# Side-chain choices in a minibinder against a DUF72 protein

An exposed protein strand poses a mixed chemical problem. Its backbone offers hydrogen bonds, while the side chains around it combine charged groups, which are comfortable in water, with nonpolar surfaces, which are better covered. The site considered here, on a DUF72 domain-containing protein from Acidobacteriota, consists of such strands flanked by helices and loops. The binder is a minibinder of 87 residues. All structures and changes in binding described below are computational predictions, and none is an experimental observation.

Target sequence: MPSPWAKFSLPGSQPAYARGTTPEFRKGIRKTFGPLVDWVESWPPGPHAWLMSEVPAEGSLSRYFRELEARLEGAGSLWVVFPKKPFMKELAFPFTWMDVQKAGLSSGLVDNKIAAFSSRLTSIRFVIPVSRRKRG

Starting binder: GFTIDVDFDDSRPNFVRLRIRVRYGGRDYDLDMSRDLDDPDYELDAGPPASEELKDLKNDNPDDPEIQRLWDILLDIRNAFIDRYYV

Computed backbone of the complex, before any changes:
Amino acid sequence: MPSPWAKFSLPGSQPAYARGTTPEFRKGIRKTFGPLVDWVESWPPGPHAWLMSEVPAEGSLSRYFRELEARLEGAGSLWVVFPKKPFMKELAFPFTWMDVQKAGLSSGLVDNKIAAFSSRLTSIRFVIPVSRRKRG
Amino acid sequence: GFTIDVDFDDSRPNFVRLRIRVRYGGRDYDLDMSRDLDDPDYELDAGPPASEELKDLKNDNPDDPEIQRLWDILLDIRNAFIDRYYV
Repeated sequence: MPSPWAKFSLPGSQPAYARGTTPEFRKGIRKTFGPLVDWVESWPPGPHAWLMSEVPAEGSLSRYFRELEARLEGAGSLWVVFPKKPFMKELAFPFTWMDVQKAGLSSGLVDNKIAAFSSRLTSIRFVIPVSRRKRG
Repeated sequence: GFTIDVDFDDSRPNFVRLRIRVRYGGRDYDLDMSRDLDDPDYELDAGPPASEELKDLKNDNPDDPEIQRLWDILLDIRNAFIDRYYV
């Protein structure tokens, strides 16, 4: 079985942060990563190698992704976490996974992995494409 | 040009498999995705369903509109599969 660090591409020597609102997400962070990922109430100053963010159930997805993209270093990973399709109504999540994907793509990110996070939550990894990474 | 052949197998009630053959530039690129529907834990390397050779093709030709169109089509196929069977 792949370890959580391999499944979620944790950085070896750089800080990893998680932020969200639901108890299931926070419990999932603790269960999956233990001390390897720091729970934060606000993002520390960037840029960051690895972020995991619970997608908000309201507001603008485009603004959400734009703000997160701006905090990501060129080789960094942004994981977004949201309800699996069978649980979207139960958890009052108004977006489809395609809404989430399209918003990430529109911000200039590309998705490169999908993984189960918990019993009711799924995740998508976004990165900055190599062609967009700034030189020097 | 390119051609894309898609083969979807759901003959087993708890298992689905998507195979894609891309023919481009005199080469075939084979892609394969599967899902055990009884397994609540999953991990799918994403982007369009892509071999390392097809990723290299994209990376070596970042401004080619034909390769961009191929990539968009593969993304659409992958998204339909994920929508039905993963999320």

In the starting model, binder residues Y42, L44 and A46 form backbone hydrogen bonds with target A116, I114 and N112, respectively. The binder's second helix lies against target W97. Each round makes one substitution in the running best, initially this starting design, and is compared with it.

## The strand edge and the first helix

Round 1 makes A46→T, in the loop after the binder's fourth strand, and computed binding is essentially unchanged. Alanine already shares a backbone hydrogen bond with target N112 and rests against N112, K113 and I114. Threonine keeps that bond and adds hydrogen bonds to target D111 and to the backbone of N112 and K113, though it no longer packs against N112. A hydroxyl must give up water to make such bonds, which may explain why they bring no net benefit here. The starting design remains the running best.

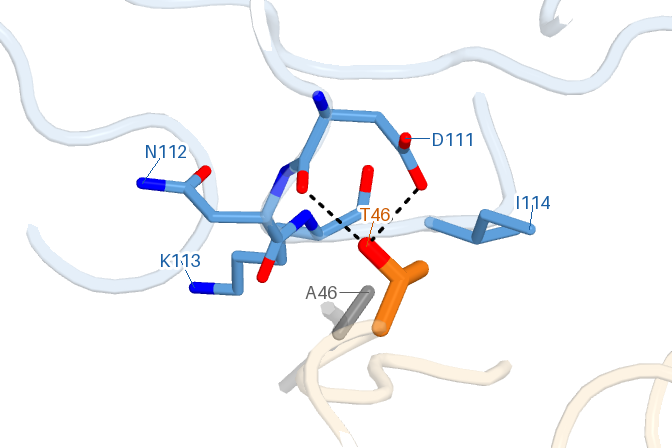
Binder A46→T beside target D111, N112, K113 and I114, with the old side chain gray, the new one orange and target residues blue, as in all the close-ups. Throughout, dashed lines are the polar contacts of just the one model drawn; the text follows the consensus of the predictions, so the two can differ.

In round 2, S51→T in the binder's first helix gives a predicted gain. Serine has no lasting contact with the target, and threonine only grazes target V110 and D111. More changes nearby: binder P48 now packs against target N112, binder K55 against V110, and binder L75 against L105, while binder A46 loses its contact with K113. The extra methyl group may therefore act indirectly, by adjusting how the helices sit on the target. T51 is carried forward.

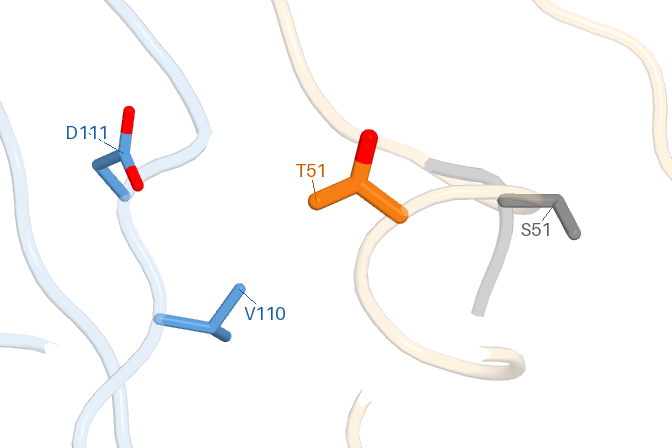
Binder S51→T near target V110 and D111, with the old binder superimposed on the new pose.

Round 3 tests D60→N, farther along the same helix, and the prediction stays about level. Aspartate forms a salt bridge with target R132, whereas the neutral amide merely brushes target S131. This ion pair seems to contribute little, perhaps because water competes well for both charges. The running best keeps D60.

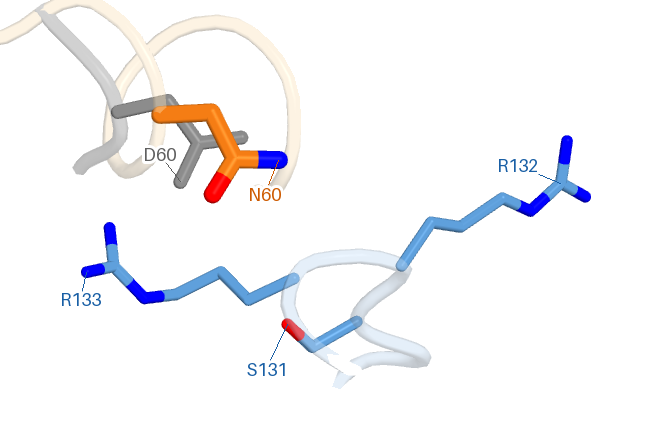
Binder D60→N near target S131, R132 and R133.

Computed binding goes up in round 4 with K55→A, also in the first helix. Lysine lies against target L105 and V110 and donates a hydrogen bond to the L105 backbone. Alanine retains only the V110 contact. A plausible reading is that holding a long, charged side chain against this nonpolar patch costs more than its contacts repay. Alanine covers V110 without that cost and also favors a helical backbone. A55 joins T51 in the running best.

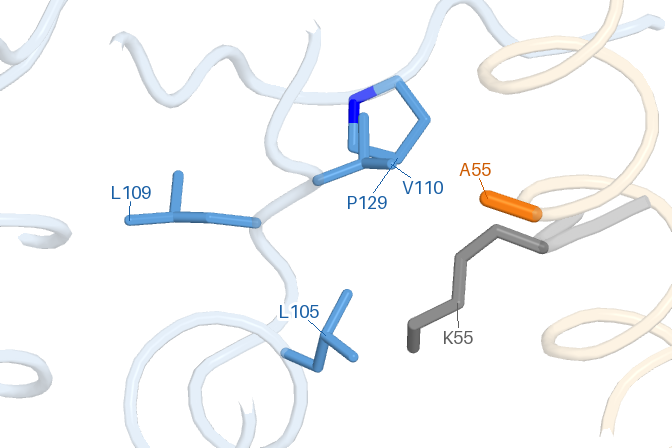
Binder K55→A among target L105, L109, V110 and P129.

Round 5 reverses a charge on the first helix with E52→R, at a predicted loss. Glutamate hydrogen-bonds to target N112 and touches target V127. Arginine preserves the V127 contact, but loses the hydrogen bond and brings its positive charge close to target R125. Both the missing bond and the repulsion could contribute, and this round cannot separate them. E52 stays.

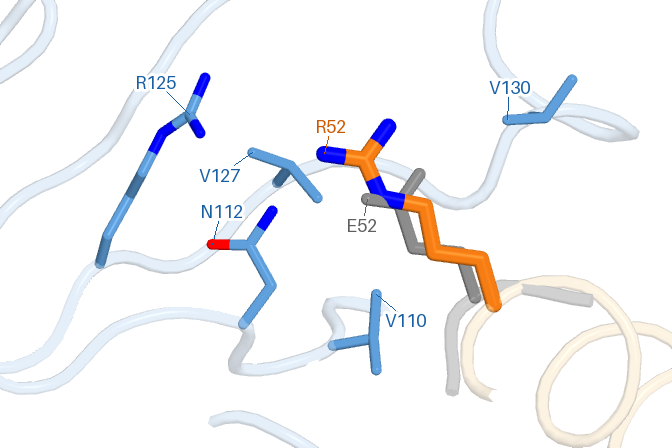
Binder E52→R with target V110, N112, R125, V127 and V130.

## The loop before the fourth strand and the C-terminus

With Y42→F in round 6, computed binding goes down. This loop tyrosine lies against target K84, A115 and A116, pairs its backbone with A116, and hydrogen-bonds to target T122. Phenylalanine maintains the backbone pairing and the contacts with A115 and A116, but loses those with T122 and K84. Since the side chains differ only by a hydroxyl, that group probably both supplies a useful bond and helps position the ring. Tyrosine is retained.

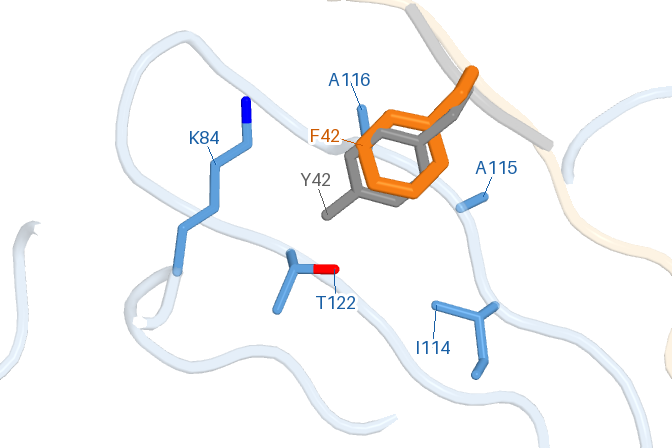
Binder Y42→F with target K84, I114, A115, A116 and T122.

Round 7 changes the binder's last residue, V87→K, and the predicted loss is large. Valine sits against target W97 and makes a backbone hydrogen bond with target K85. Lysine does neither, making only glancing contact with target K84, K85 and T122. Binder D83 also loses its hydrogen bond to W97 and its packing against W97 and M98. A long, positive side chain is probably a poor neighbor for the target's lysines, and it appears to unsettle the end of the second helix. The substitution is discarded.

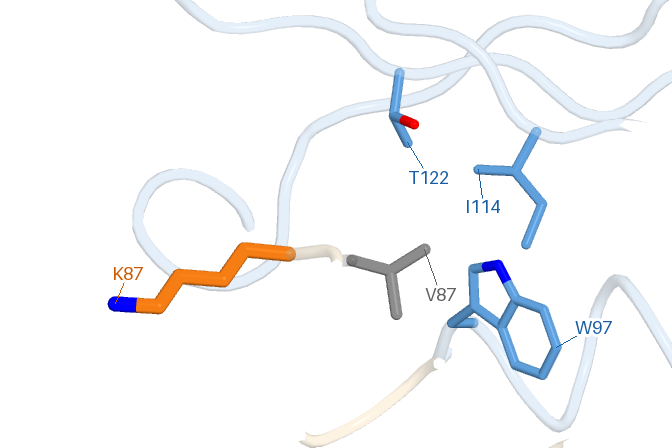
Binder V87→K near target W97, I114 and T122.

V87→R follows in round 8, and computed binding falls sharply. Arginine lies along target K85, but valine's W97 contact and backbone hydrogen bond are gone, and binder D83 no longer touches target M98. The similar results with lysine and arginine suggest that their shared length and positive charge are unsuitable here. V87 remains.

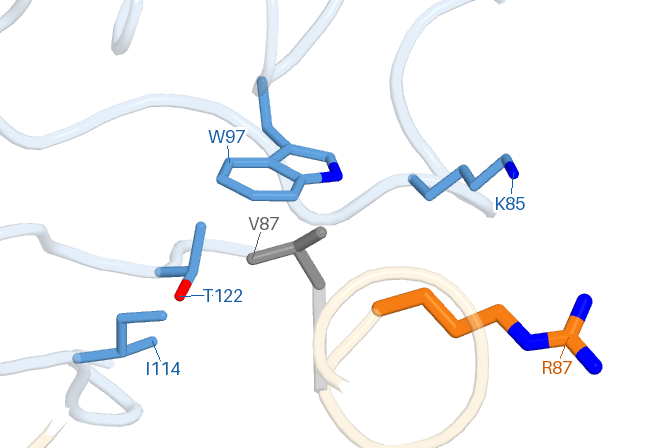
Binder V87→R with target K85, W97, I114 and T122.

Round 9 brings a predicted loss with D41→A, in the loop beside binder Y42. Aspartate forms a salt bridge with K7, on a helix near the target's N-terminus. Alanine has no charge to offer and only skims target M1, K7 and A116. Unlike the ion pair at binder position 60, this one appears to matter, possibly because it secures one end of the paired backbone segment. D41 is kept.

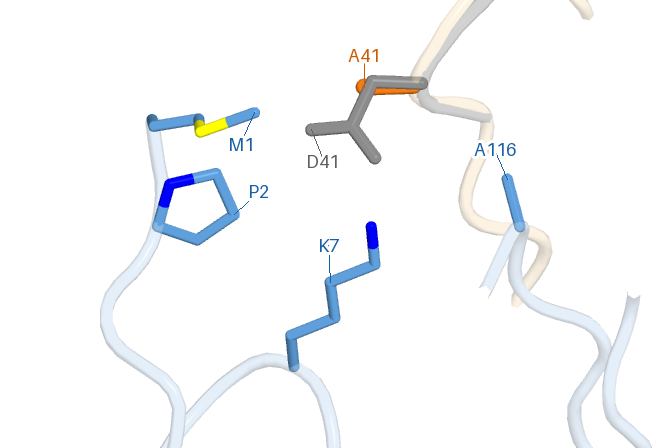
Binder D41→A near target M1, P2, K7 and A116.

In round 10, Y86→A at the end of the second helix yields a predicted gain. The tyrosine has no persistent target contact, and alanine comes only lightly against target I114 and T122. Binder V87 gains packing with target K85, while binder L44 loses packing with I114. These contacts do not clearly explain the result, although removing a bulky ring may let the C-terminus settle more easily. The running best now carries T51, A55 and A86.

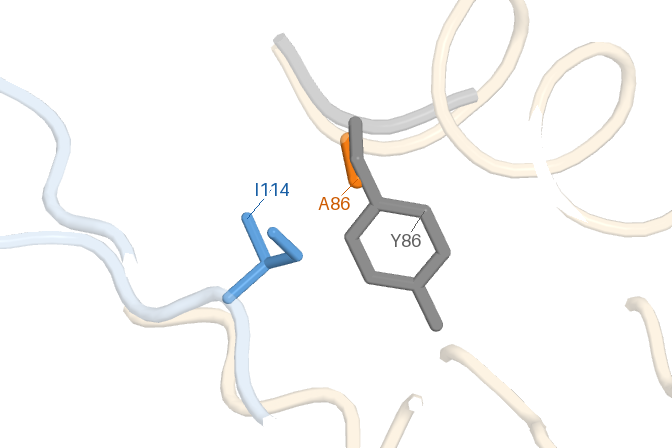
Binder Y86→A near target I114.

## Along the target strand and its flanks

Round 11 makes A46→T in this newer background, and computed binding goes up. By now, alanine touches only target N112, with which it also shares a backbone hydrogen bond. Threonine keeps that bond, adds hydrogen bonding to the N112 and K113 backbone, and packs against K113 and I114. Elsewhere, binder V87 exchanges its contact with target K85 for one with I114, and binder E52 and D56 lose packing with target V127 and P129, respectively.

The same substitution was neutral in round 1, when alanine already reached K113 and I114. Here threonine restores those contacts, which may be why it now helps. A substitution's value can thus depend on the changes that precede it. T46 is carried forward.

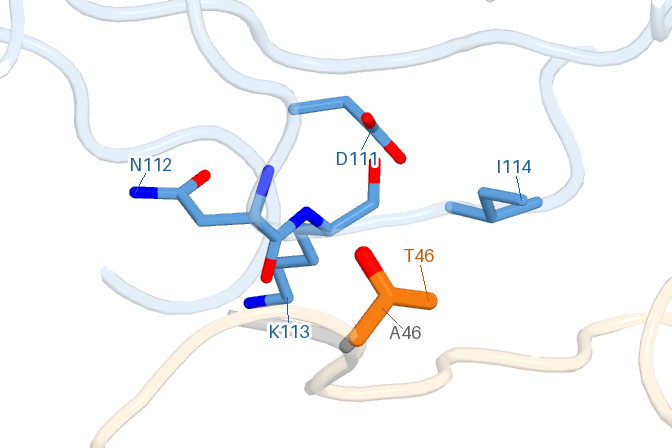
Binder A46→T against target D111, N112, K113 and I114.

V87→T, in round 12, leaves computed binding about where it was. The terminal valine now packs against target W97 and I114, whereas threonine has only slight contact with target K84, K85 and P86. That this packing can be given up refines the reading of rounds 7 and 8. Although the background differs, those losses probably owe more to adding a long, positive side chain than to removing valine's contacts. The running best keeps valine.

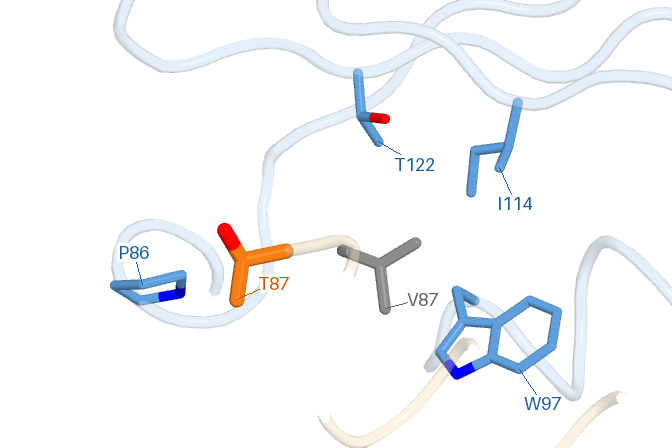
Binder V87→T with target P86, W97, I114 and T122.

Round 13 shortens a side chain on the first helix with E52→S, and a predicted loss results. Glutamate both hydrogen-bonds to target N112 and lies against it, while serine makes no sustained target contact. Serine introduces no positive charge, so repulsion is not needed for a loss at this position. What it shares with arginine is the missing N112 bond, suggesting that glutamate's reach and hydrogen-bond acceptors are what count. E52 is retained.

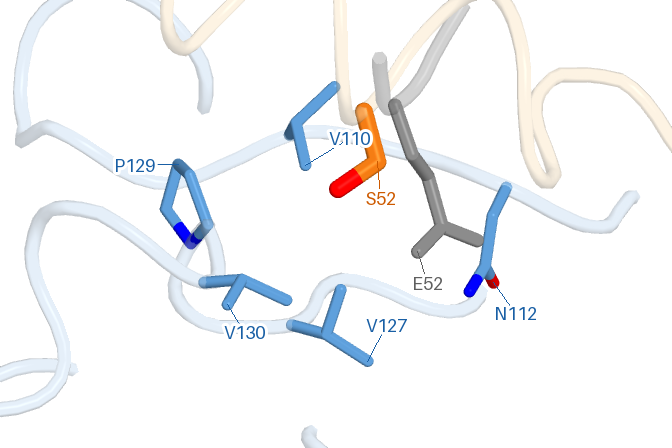
Binder E52→S near target V110, N112, V127, P129 and V130.

Computed binding drops steeply in round 14 with D41→I. The loop's salt bridge to target K7 gives way to nonpolar contact with target M1. Along the strand, binder E43 loses packing with K7, binder T46 loses it with K113, and binder G47 loses its backbone hydrogen bond to N112. New packing by binder T46, E52 and D56, against target N112, V127 and P129 respectively, does not compensate. The loss exceeds that with alanine, perhaps because the branched side chain disturbs the strand pairing as well as removing the charge. Aspartate stays.

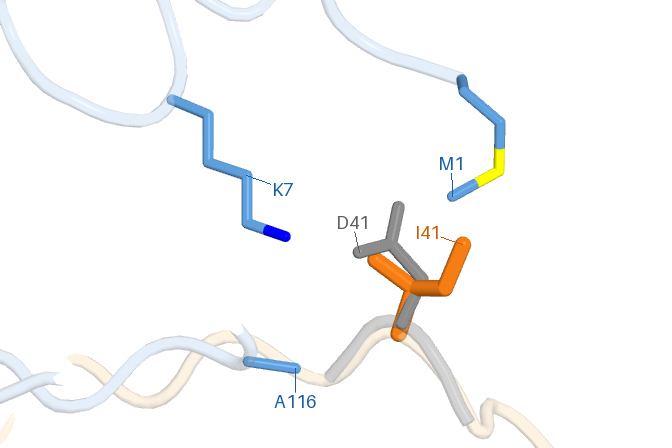
Binder D41→I near target M1, K7 and A116.

## The surfaces around target W97 and K7

Round 15 places N79→W in the binder's second helix and produces a large predicted loss. Asparagine rests against target W97, whereas the much bigger tryptophan lies against target M98 instead. Binder Y42 and L44 gain packing with target I114, and binder T46 gains a hydrogen bond to D111. However, binder G47 and E52 both lose their hydrogen bonds to target N112, and E52 its packing there too. The ring may shift the binder enough to weaken these more distant contacts. N79 remains.

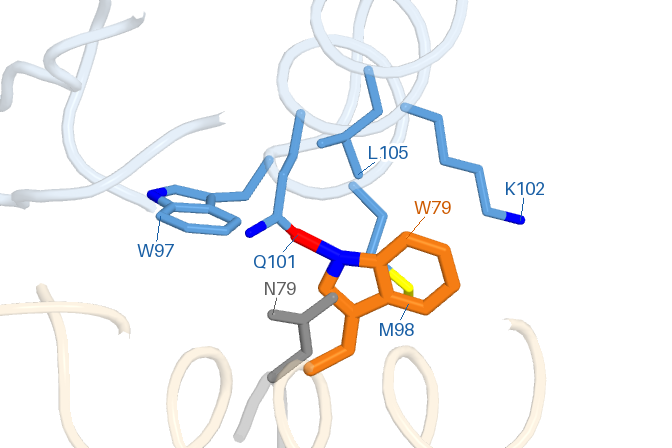
Binder N79→W with target W97, M98, Q101, K102 and L105.

In round 16, computed binding goes down with I82→F, one turn along that helix. Both side chains contact target W97 and I114, so the partners at this position are unchanged. Binder E52, L75 and V87 gain packing with target V127, L105 and K85, respectively, but the G47 backbone bond and E52 packing at target N112 disappear. The space between W97 and I114 probably fits a branched aliphatic group better than a broad, rigid ring. Isoleucine is kept.

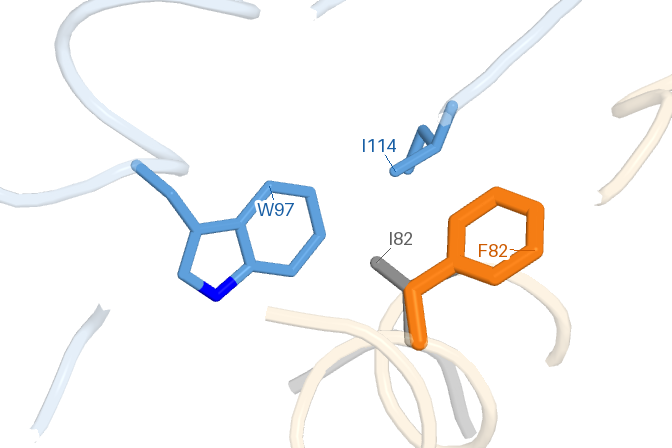
Binder I82→F against target W97 and I114.

A large predicted loss accompanies N79→I in round 17. Isoleucine gives up asparagine's contact with target W97 and touches target M98 and K102. Binder G47 and E52 again lose their hydrogen bonds to N112, and binder Y42 loses contact with target K84, although E52 finds a salt bridge with target R133. Because isoleucine is far smaller than tryptophan, bulk alone is an unlikely explanation. Both hydrophobic replacements leave W97, suggesting that the compact, polar amide suits this placement of the helix. The running best is unchanged.

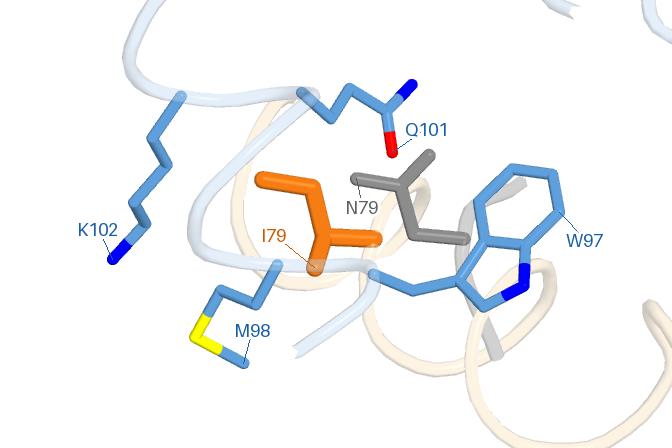
Binder N79→I with target W97, M98, Q101 and K102.

Round 18 tests D41→H in the loop facing target K7, and computed binding declines. Histidine makes only faint contact with target M1, K7 and A116, and the salt bridge is gone. Binder E52 trades packing with target N112 for V110, and binder V87 gains contact with K85. Small, hydrophobic and polar replacements have all lowered the prediction at position 41, so aspartate's negative charge is the likeliest common factor. D41 is retained.

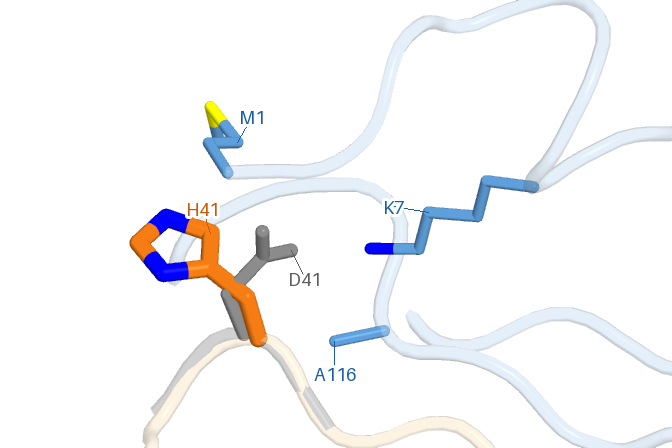
Binder D41→H near target M1, K7 and A116.

## The resulting design

The best design overall is the one from round 11, carrying A46→T + S51→T + K55→A + Y86→A. It shows a large predicted gain over the start, and its interface is modelled with confidence.

Final binder: GFTIDVDFDDSRPNFVRLRIRVRYGGRDYDLDMSRDLDDPDYELDTGPPATEELADLKNDNPDDPEIQRLWDILLDIRNAFIDRYAV

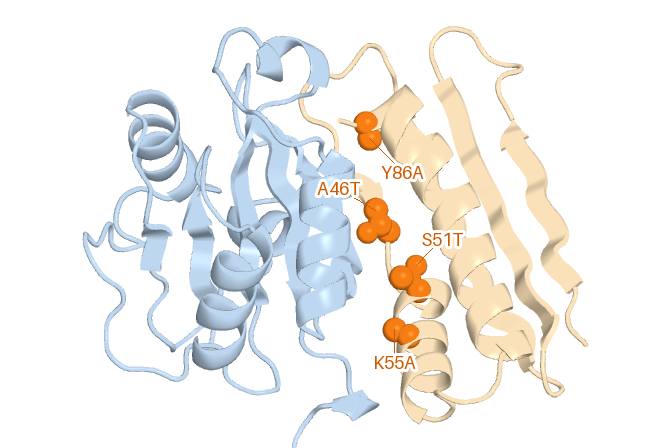
The final complex, with the target pale blue, the binder pale orange and the side chains that differ from the start shown as orange spheres.

## What this target wants from a binder

The predictions favor backbone pairing along the target strand from N112 to A116, supplied by binder positions 42, 44, 46 and 47. Around it, they favor aspartate at 41 for target K7, tyrosine at 42 with its hydroxyl toward T122, and glutamate at 52 to reach N112. Threonine at 46 is preferred over alanine once the other retained substitutions are present.

At target W97, the models favor a compact asparagine at binder position 79 and an isoleucine at 82 that also reaches I114. Small side chains do well at 55, against target V110, and at 86, while threonine at 51 seems to help indirectly. The charge at 60 appears dispensable, and 87 accepts valine or threonine. Binder E43, R78 and D83 form salt bridges with target K113, D111 and K85, and binder D56 and N59 hydrogen-bond to S131, but these positions were not varied.

The predictions argue against removing the charge at 41 or the hydroxyl at 42, placing arginine or serine at 52, and putting a long, positive side chain at 87. They also disfavor hydrophobic replacements at 79 and phenylalanine at 82, where added nonpolar surface comes with lost hydrogen bonding to target N112.